# Tuning a nanobody against a Nocardia DUF4254 protein

The target is a DUF4254 domain-containing protein from Nocardia, possibly one domain of it.

Target sequence: MVGGQLLWYARDLAILHERRLVGRGGSIDTRPATVVEIERRRGELVMAIDDWVVRNVPQHRLGATLHTETIGAVIDRLAEASVRAHHALMTLDAHDDLLHSAWHHLAELADAYDDLVRDVLAGRRRLPEW

Starting nanobody, numbered sequentially along the chain: EVQLLESGGGLVQAGDSLRLSCAASGRTFSIIVVGWFRQAPGKEREFVAAISGFLGFTYYADSVKGRFTISRDNAKNTVYLQMNSLKPEDTAIYYCAALVNPDRPRVDDPRYYDYWGQGTQVTVSS

This is the structural model for those sequences.
Amino acid sequence: MVGGQLLWYARDLAILHERRLVGRGGSIDTRPATVVEIERRRGELVMAIDDWVVRNVPQHRLGATLHTETIGAVIDRLAEASVRAHHALMTLDAHDDLLHSAWHHLAELADAYDDLVRDVLAGRRRLPEW
Amino acid sequence: EVQLLESGGGLVQAGDSLRLSCAASGRTFSIIVVGWFRQAPGKEREFVAAISGFLGFTYYADSVKGRFTISRDNAKNTVYLQMNSLKPEDTAIYYCAALVNPDRPRVDDPRYYDYWGQGTQVTVSS
């Protein structure tokens, strides 16, 4: 949906998810201050996505079914799933059930996102404003 | 429900560059990988490069690393294959393909790709 601004936010979210998953320098730095900073940055990006959606995506409320998550939350889930699927591909055996699960989960979320975007643009679904 | 259209093929000299395009339409957010494959006459279809649909992680066959670059223009739903330092052995029909719902994802295996373009011919003369 829409131009490159949302994809830049999604890429920034993915960087944060990668930092949580593997850390820098091969050793995971899980100090609470680092985790808190990552979570704060994710929250800011989710809010930026949601602000963008409010400004740029018209919504029709008559007859539209309410979707319970914001686009920012959905994109955050997509970014995390993408990072986990890539990491699994790079680190796990091709026969590992966790590799299959990670990629299947990503495919499900991508398909659901496409359906959500179509429905919102067609006026069949509406997004929360909370 | 994904449609793919390749363009940019042609006849070039060894050492030249060429850029292929793969324009996607339909349920494009469902695409989790776009791959480029090539097939020379009498040979099996071989993996060239792939890029993940959402975040752009890239994968390359050893034979093209350092010469080919796969990239994505998200605004246009288009994937590009920049081919530099072309060799006669790069002569083939180049296909783009989309992986949407894999059972076991192998980005380098054409059997796991769900949608295919019609192909574009690249011919590299010596």

Every structure and every change in binding described here was predicted by a model, and none was measured.

## Trial 1: I32V + V33A + F57I

In the nanobody's CDR1, Ile32 lay against the target's Trp103 and Ala107, and Val33 also touched Trp103. Phe57, in CDR2, leaned on the target's His86.

Computed binding went down, and the variant could not be placed reliably. All three side chains had shrunk, probably covering less of the target's rings, though their separate effects are unknown.

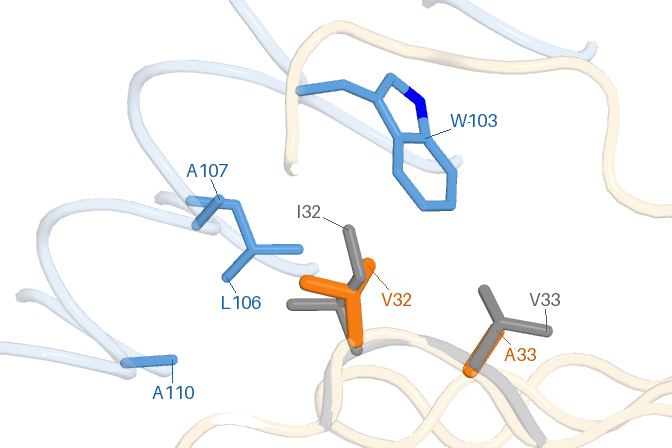
I32V and V33A overlaid on the earlier pose near target Trp103 and Ala107, with old side chains gray, new ones orange and target residues blue. Only one of the repeated predictions is pictured each time, with dashes for its possible hydrogen bonds; the description keeps to bonds found in a majority of the models.

## Trial 2: R27Y + S30F

CDR1's Arg27 formed salt bridges with the target's Asp114 and Asp115, despite the like charge of Arg118 nearby. Nanobody Ser30 hydrogen-bonded to target Asp111.

The pair lowered computed binding and left the pose uncertain. This acidic patch plausibly suits a positive charge and a small hydrogen-bond donor better than bulky rings.

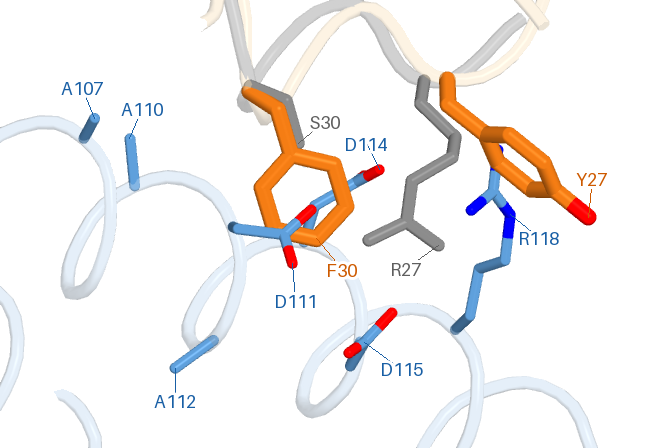
R27Y and S30F overlaid on the earlier pose beside target Asp111, Asp114, Asp115 and Arg118.

## Trial 3: S52E + F57Y

Both mutations fell in CDR2, where Ser52 had no consistent contact and Phe57 rested on the target's His86.

Computed binding went up, and this became the working design. Glu52 hydrogen-bonded to target Ser82 and reached Trp103 and Leu106. Tyr57 kept His86, added Val83 and hydrogen-bonded to Glu18. Longer reach and new polar partners likely outweighed a new like-charge approach between nanobody Arg72 and target Arg11, but either mutation could be responsible.

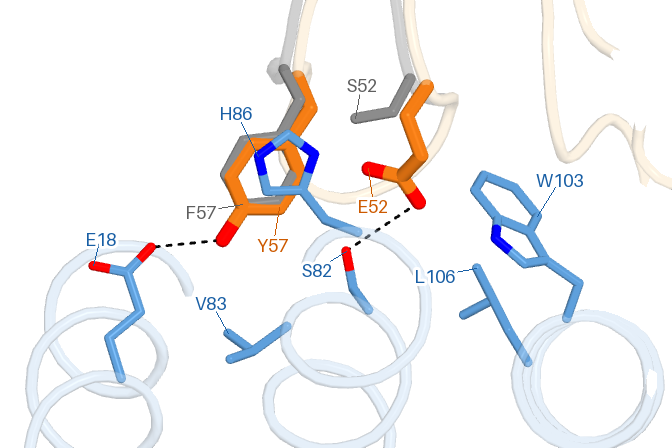
F57Y and S52E with target Glu18, Ser82, Val83, His86, Trp103 and Leu106.

## Trial 4: P105D

Pro105, in CDR3, sat against the target's Trp103.

With aspartate there, computed binding fell sharply and no dependable pose emerged. Proline stiffens a loop and offers a nonpolar surface, and this version of the nanobody may have relied on either property.

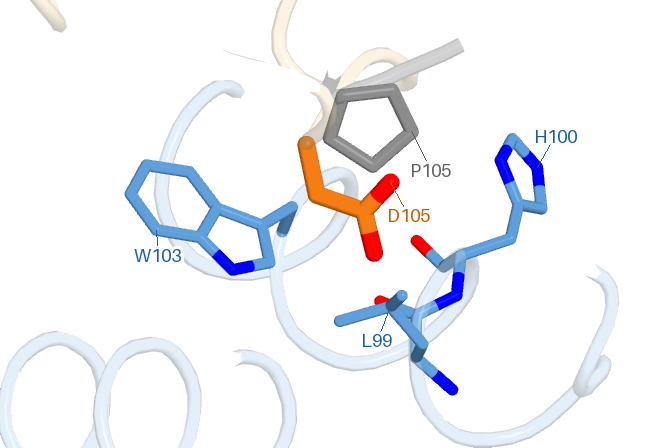
P105D overlaid on the earlier pose near target Leu99, His100 and Trp103.

## Trial 5: T28H + Y57R

CDR1's Thr28 only grazed the target's Met1. CDR2's Tyr57 hydrogen-bonded to target Glu18 and nestled against Val83 and His86.

Computed binding dropped steeply, with no trustworthy placement. Arginine could in principle pair with Glu18, but it may replace a ring poorly beside Val83 and His86. His28 could also have contributed.

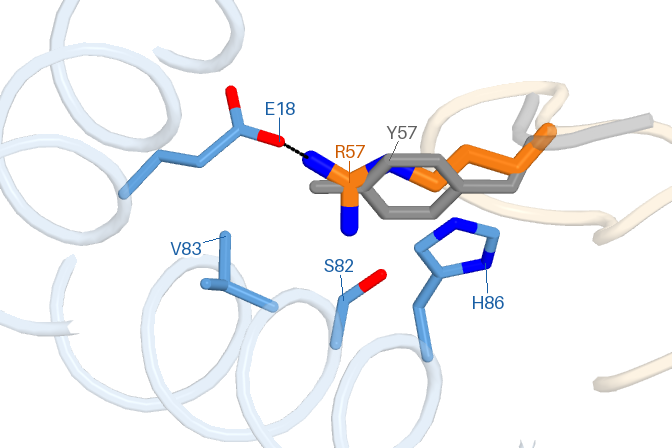
Y57R among target Glu18, Ser82, Val83 and His86.

## Trial 6: Y57W

This time Tyr57 changed alone, at its site among the target's Glu18, Val83 and His86.

Computed binding held about level, and the working design kept its tyrosine. Trp57 retained Val83 and His86 but hydrogen-bonded to Ser82 instead of Glu18. Nanobody Tyr59, Pro105 and Arg106 gained contacts with target Met90, His100 and Ala94, respectively. Another aromatic hydrogen-bond donor could apparently do the same job.

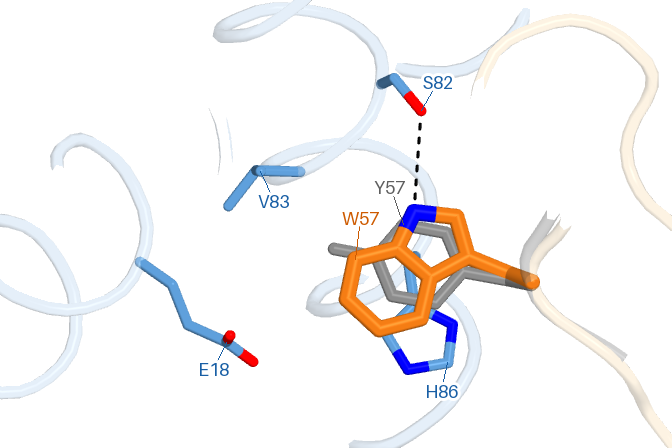
Y57W with target Glu18, Ser82, Val83 and His86.

## Trial 7: G53E + F54L + P102G

In CDR2, Gly53 brushed the target's Met1, while Phe54 settled among Val2, Ala10, Leu78 and Ala79. CDR3's Pro102 touched target His104 and Ala107.

A large fall in computed binding followed, and the pose was unresolved. Leucine may underfill the hydrophobic patch, while removing one glycine and adding another could have reshaped both loops.

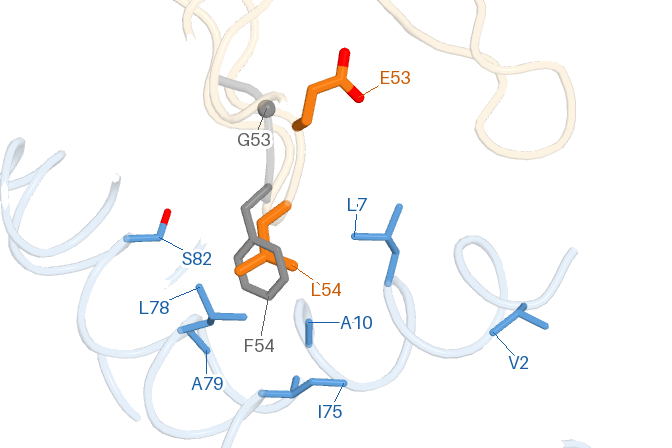
F54L and G53E near target Val2, Ala10, Leu78 and Ala79.

## Trial 8: V100S

Val100, in CDR3, had no lasting contact with the target.

Computed binding went down sharply, and the model could not settle on a complex. The contacts do not explain this. Perhaps valine supports the loop's shape from within the nanobody.

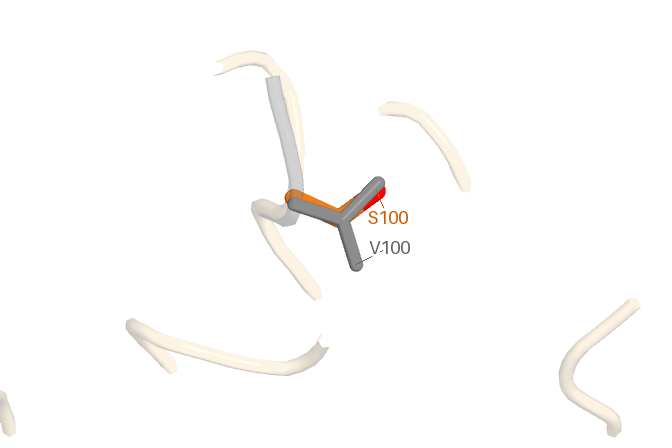
V100S overlaid on the earlier pose, with no target residue close enough to draw.

## Trial 9: R27Y + Y59R

In the working design, Arg27 made salt bridges with the target's Asp111, Asp114 and Asp115. CDR2's Tyr59 hydrogen-bonded to target His86 and lay against both it and Leu89.

Computed binding declined, with the placement in doubt. As in trial 2, losing the charge at position 27 is a suspect, but so is losing the ring at 59.

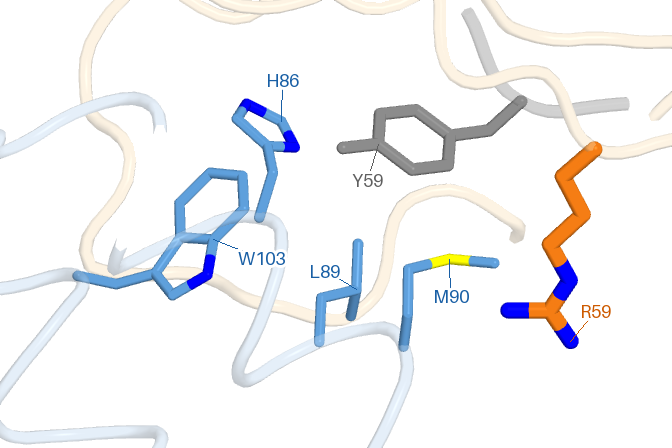
Y59R beside target His86, Leu89, Met90 and Trp103.

## Trial 10: S30G + Y57L

Nanobody Ser30 supplied a hydrogen bond to the target's Asp111, and Tyr57 supplied one to Glu18 while covering Val83 and His86.

Together the mutations sent computed binding far down, leaving no credible pose. Neither new side chain can hydrogen-bond, so both loops may have lost a polar anchor.

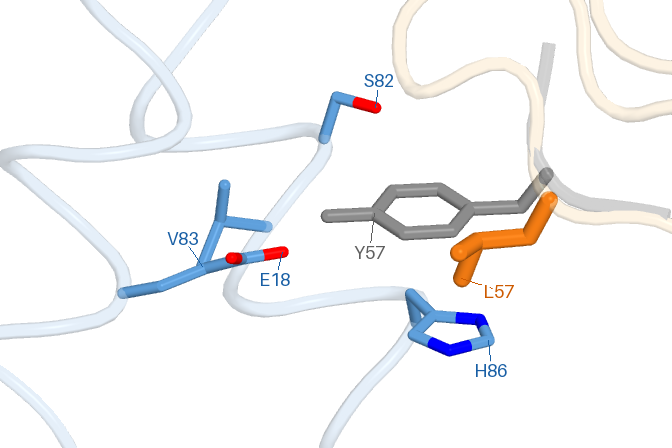
Y57L overlaid on the earlier pose near target Glu18, Val83 and His86.

## Trial 11: L55N + D103F

CDR2's Leu55 touched the target's Ala10, Ala14 and Ser82. CDR3's Asp103 used its backbone to hydrogen-bond to target His100.

Computed binding was much lower and the pose unreliable. Polar asparagine is probably a poor match for the alanine surface. Phenylalanine could in principle keep the backbone bond, so its role is unclear.

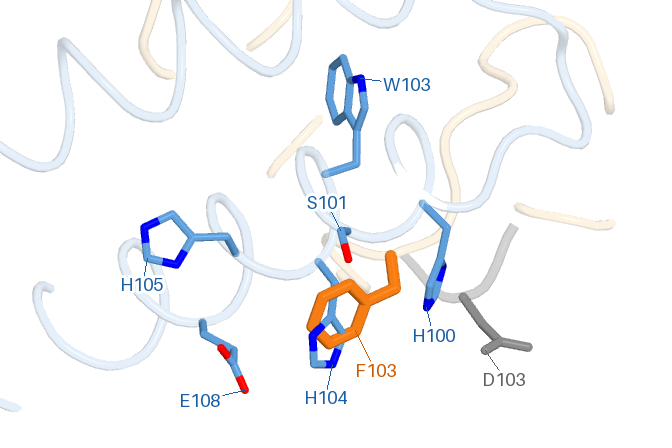
D103F overlaid on the earlier pose near target His100, Trp103, His104 and Glu108.

## Trial 12: I32W + Y57L + D103Y

These mutations spanned all three CDRs. Ile32 met the target's Trp103 and Ala107, Tyr57 met Glu18, Val83 and His86, and the backbone of nanobody Asp103 bonded to His100.

The combination cut computed binding heavily and gave no clear placement. Tryptophan may be too large at 32, although Y57L and a ring at 103 had each appeared in earlier steep losses.

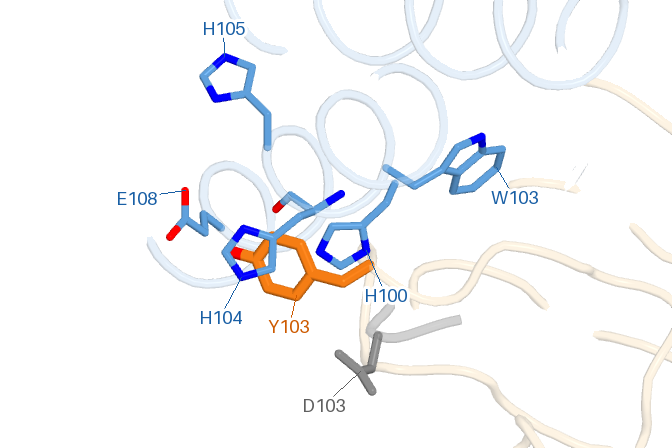
D103Y overlaid on the earlier pose beside target His100, Trp103 and His104.

## Trial 13: Y57N + D103L

Again the mutations replaced Tyr57, beside the target's Glu18, Val83 and His86, and Asp103, whose backbone held target His100.

Computed binding plunged, and the complex was poorly defined. Asparagine can donate a hydrogen bond but lacks tyrosine's reach and broad face. A nonpolar side chain at 103 may have added to the cost.

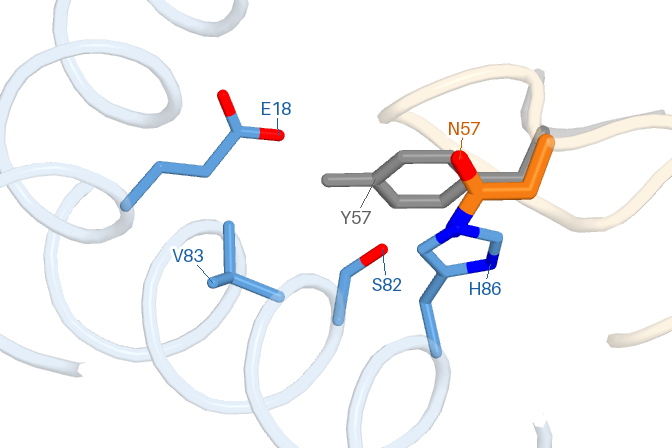
Y57N overlaid on the earlier pose among target Glu18, Ser82, Val83 and His86.

## Trial 14: F29Y

CDR1's Phe29 lay among the target's Met1, Val2, Tyr113 and Asp114.

Adding a hydroxyl raised computed binding greatly, making this the working design. Tyr29 exchanged Val2 for Val117, kept the other contacts and formed a hydrogen bond from its backbone to Asp114. Nanobody Ile32, Pro105 and Arg106 picked up target Leu106, His100 and Ala94, respectively, while Pro102 lost His104. The hydroxyl had no evident hydrogen-bond partner on the target, so the gain may reflect a better-seated loop.

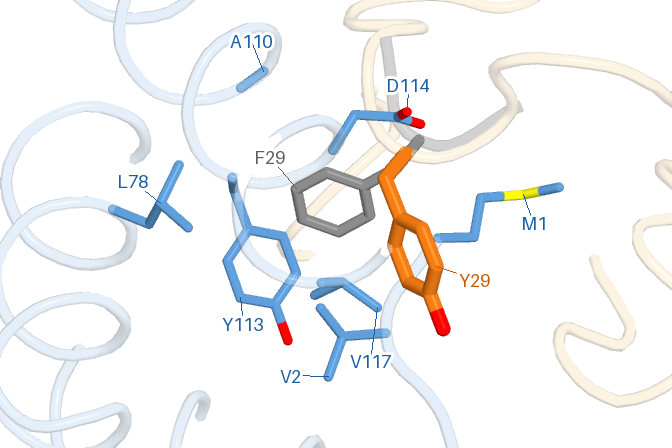
F29Y with target Met1, Val2, Tyr113, Asp114 and Val117.

## Trial 15: D103K + P105D + V107I

In CDR3, Asp103's backbone bonded to the target's His100. Pro105 touched target Leu99, His100 and Trp103, and Val107 touched Leu89.

Computed binding rose, and all three mutations joined the working design. Lys103 preserved the backbone bond, and Ile107 stayed on Leu89. Asp105 gave up Trp103, kept Leu99 and His100, and hydrogen-bonded to the backbone of His100.

P105D alone had cost a great deal in trial 4, so context evidently mattered. Lys103 may have helped by sparing Asp105 a nearby negative charge, but Ile107 and Tyr29 were also absent from that earlier variant.

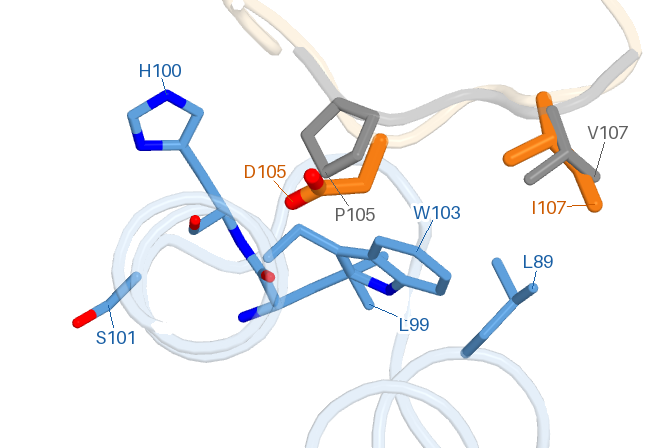
P105D and V107I near target Leu89, Leu99, His100 and Trp103.

## Trial 16: Y57W + Y59W + K103Y

Nanobody Tyr57 and Tyr59 shared the target's His86, with Tyr57 also reaching Glu18 and Val83, and Tyr59 reaching Leu89. Lys103's backbone held target His100.

Computed binding went down a long way, without a convincing pose. Y57W alone had been tolerated earlier, which points toward the other mutations or toward crowding between neighboring tryptophans.

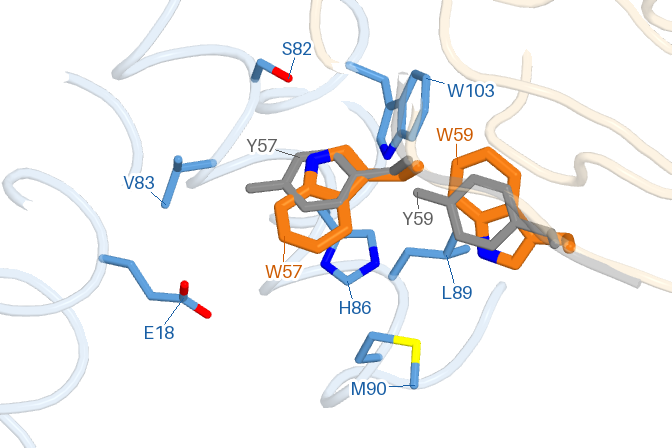
Y57W and Y59W around target Glu18, Val83, His86 and Leu89.

## Trial 17: Y57G + D105Y

Tyr57 bridged the target's Glu18, Val83 and His86, while nanobody Asp105 touched Leu99 and bonded to the backbone of His100.

The result was a steep drop in computed binding and an indeterminate pose. Glycine removes every side-chain contact at 57, and tyrosine may be too bulky for the spot that aspartate occupied.

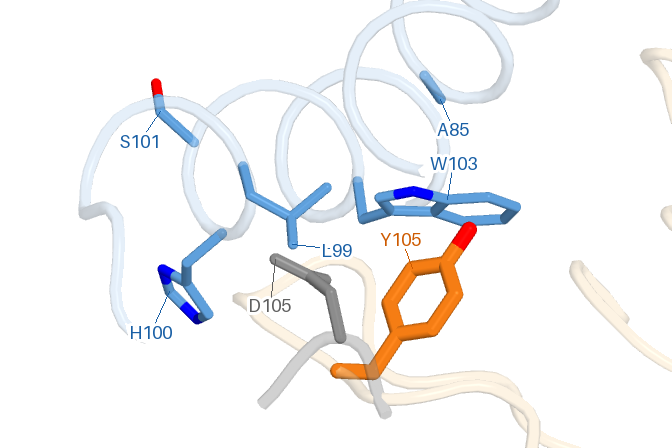
D105Y overlaid on the earlier pose near target Leu99, His100 and Trp103.

## Trial 18: L55A + Y57F + R106Y

Nanobody Leu55 rested on the target's Ala10, Ala14 and Ser82, and Tyr57 on Val83 and His86, with its hydrogen bond to Glu18. CDR3's Arg106 touched target Ala94.

Computed binding fell greatly, and the nanobody adopted a different pose. Ala55's backbone bonded to target Asp12, and Phe57 met Arg41, Glu44 and Leu45. Tyr106 lay against target Ile28 and Arg31 and bonded to the backbone of Asp29. Trimming CDR2 may have loosened the original fit, though R106Y could share the blame.

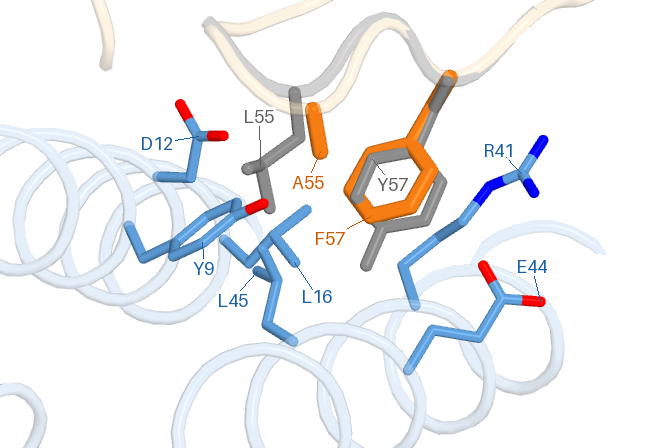
Y57F and L55A, with the old binder overlaid on the new pose, near target Asp12, Arg41, Glu44 and Leu45.

## What this target wants from a binder

The best design came from trial 15 and carried F29Y + S52E + F57Y + D103K + P105D + V107I. Its computed binding was far above the start, and its interface was predicted with confidence.

Final sequence: EVQLLESGGGLVQAGDSLRLSCAASGRTYSIIVVGWFRQAPGKEREFVAAIEGFLGYTYYADSVKGRFTISRDNAKNTVYLQMNSLKPEDTAIYYCAALVNPKRDRIDDPRYYDYWGQGTQVTVSS

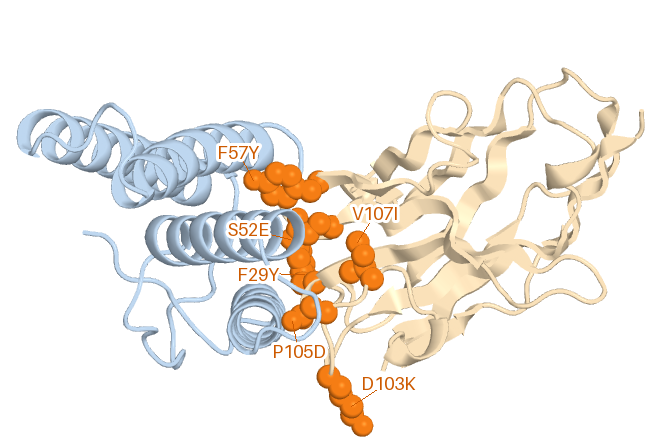
The final complex, with the target pale blue, the nanobody pale orange and side chains that differ from the start as orange spheres.

On this largely helical surface, the predictions favor Arg27 and Ser30 in CDR1, facing the target's acidic patch of Asp111, Asp114 and Asp115. Tyrosine at 29, beside target Tyr113 and Val117, gave the only gain traceable to one mutation. Medium-sized aliphatic side chains at 32 and 33 suit the target's Trp103.

In CDR2, they favor hydrophobic Phe54 and Leu55 over the target's Ala10, Ala14, Leu78 and Ala79, with Glu52 reaching Ser82. Aromatic hydrogen-bond donors suit the area around target His86: tyrosine or tryptophan at 57, and tyrosine at 59.

In CDR3, they favor keeping Val100 and Pro102, and taking Lys103, Asp105 and Ile107 as a set that engages target His100, Leu99 and Leu89.

The predictions argue against losing the charge at 27, removing the ring at 57, shrinking the hydrophobic contacts, or placing aromatic or nonpolar residues at 103. These warnings come from combined mutations, so each is tentative. The steep predicted losses from V100S and P105D alone add that a residue away from the target can matter, and that a mutation's value can depend on the rest of the design.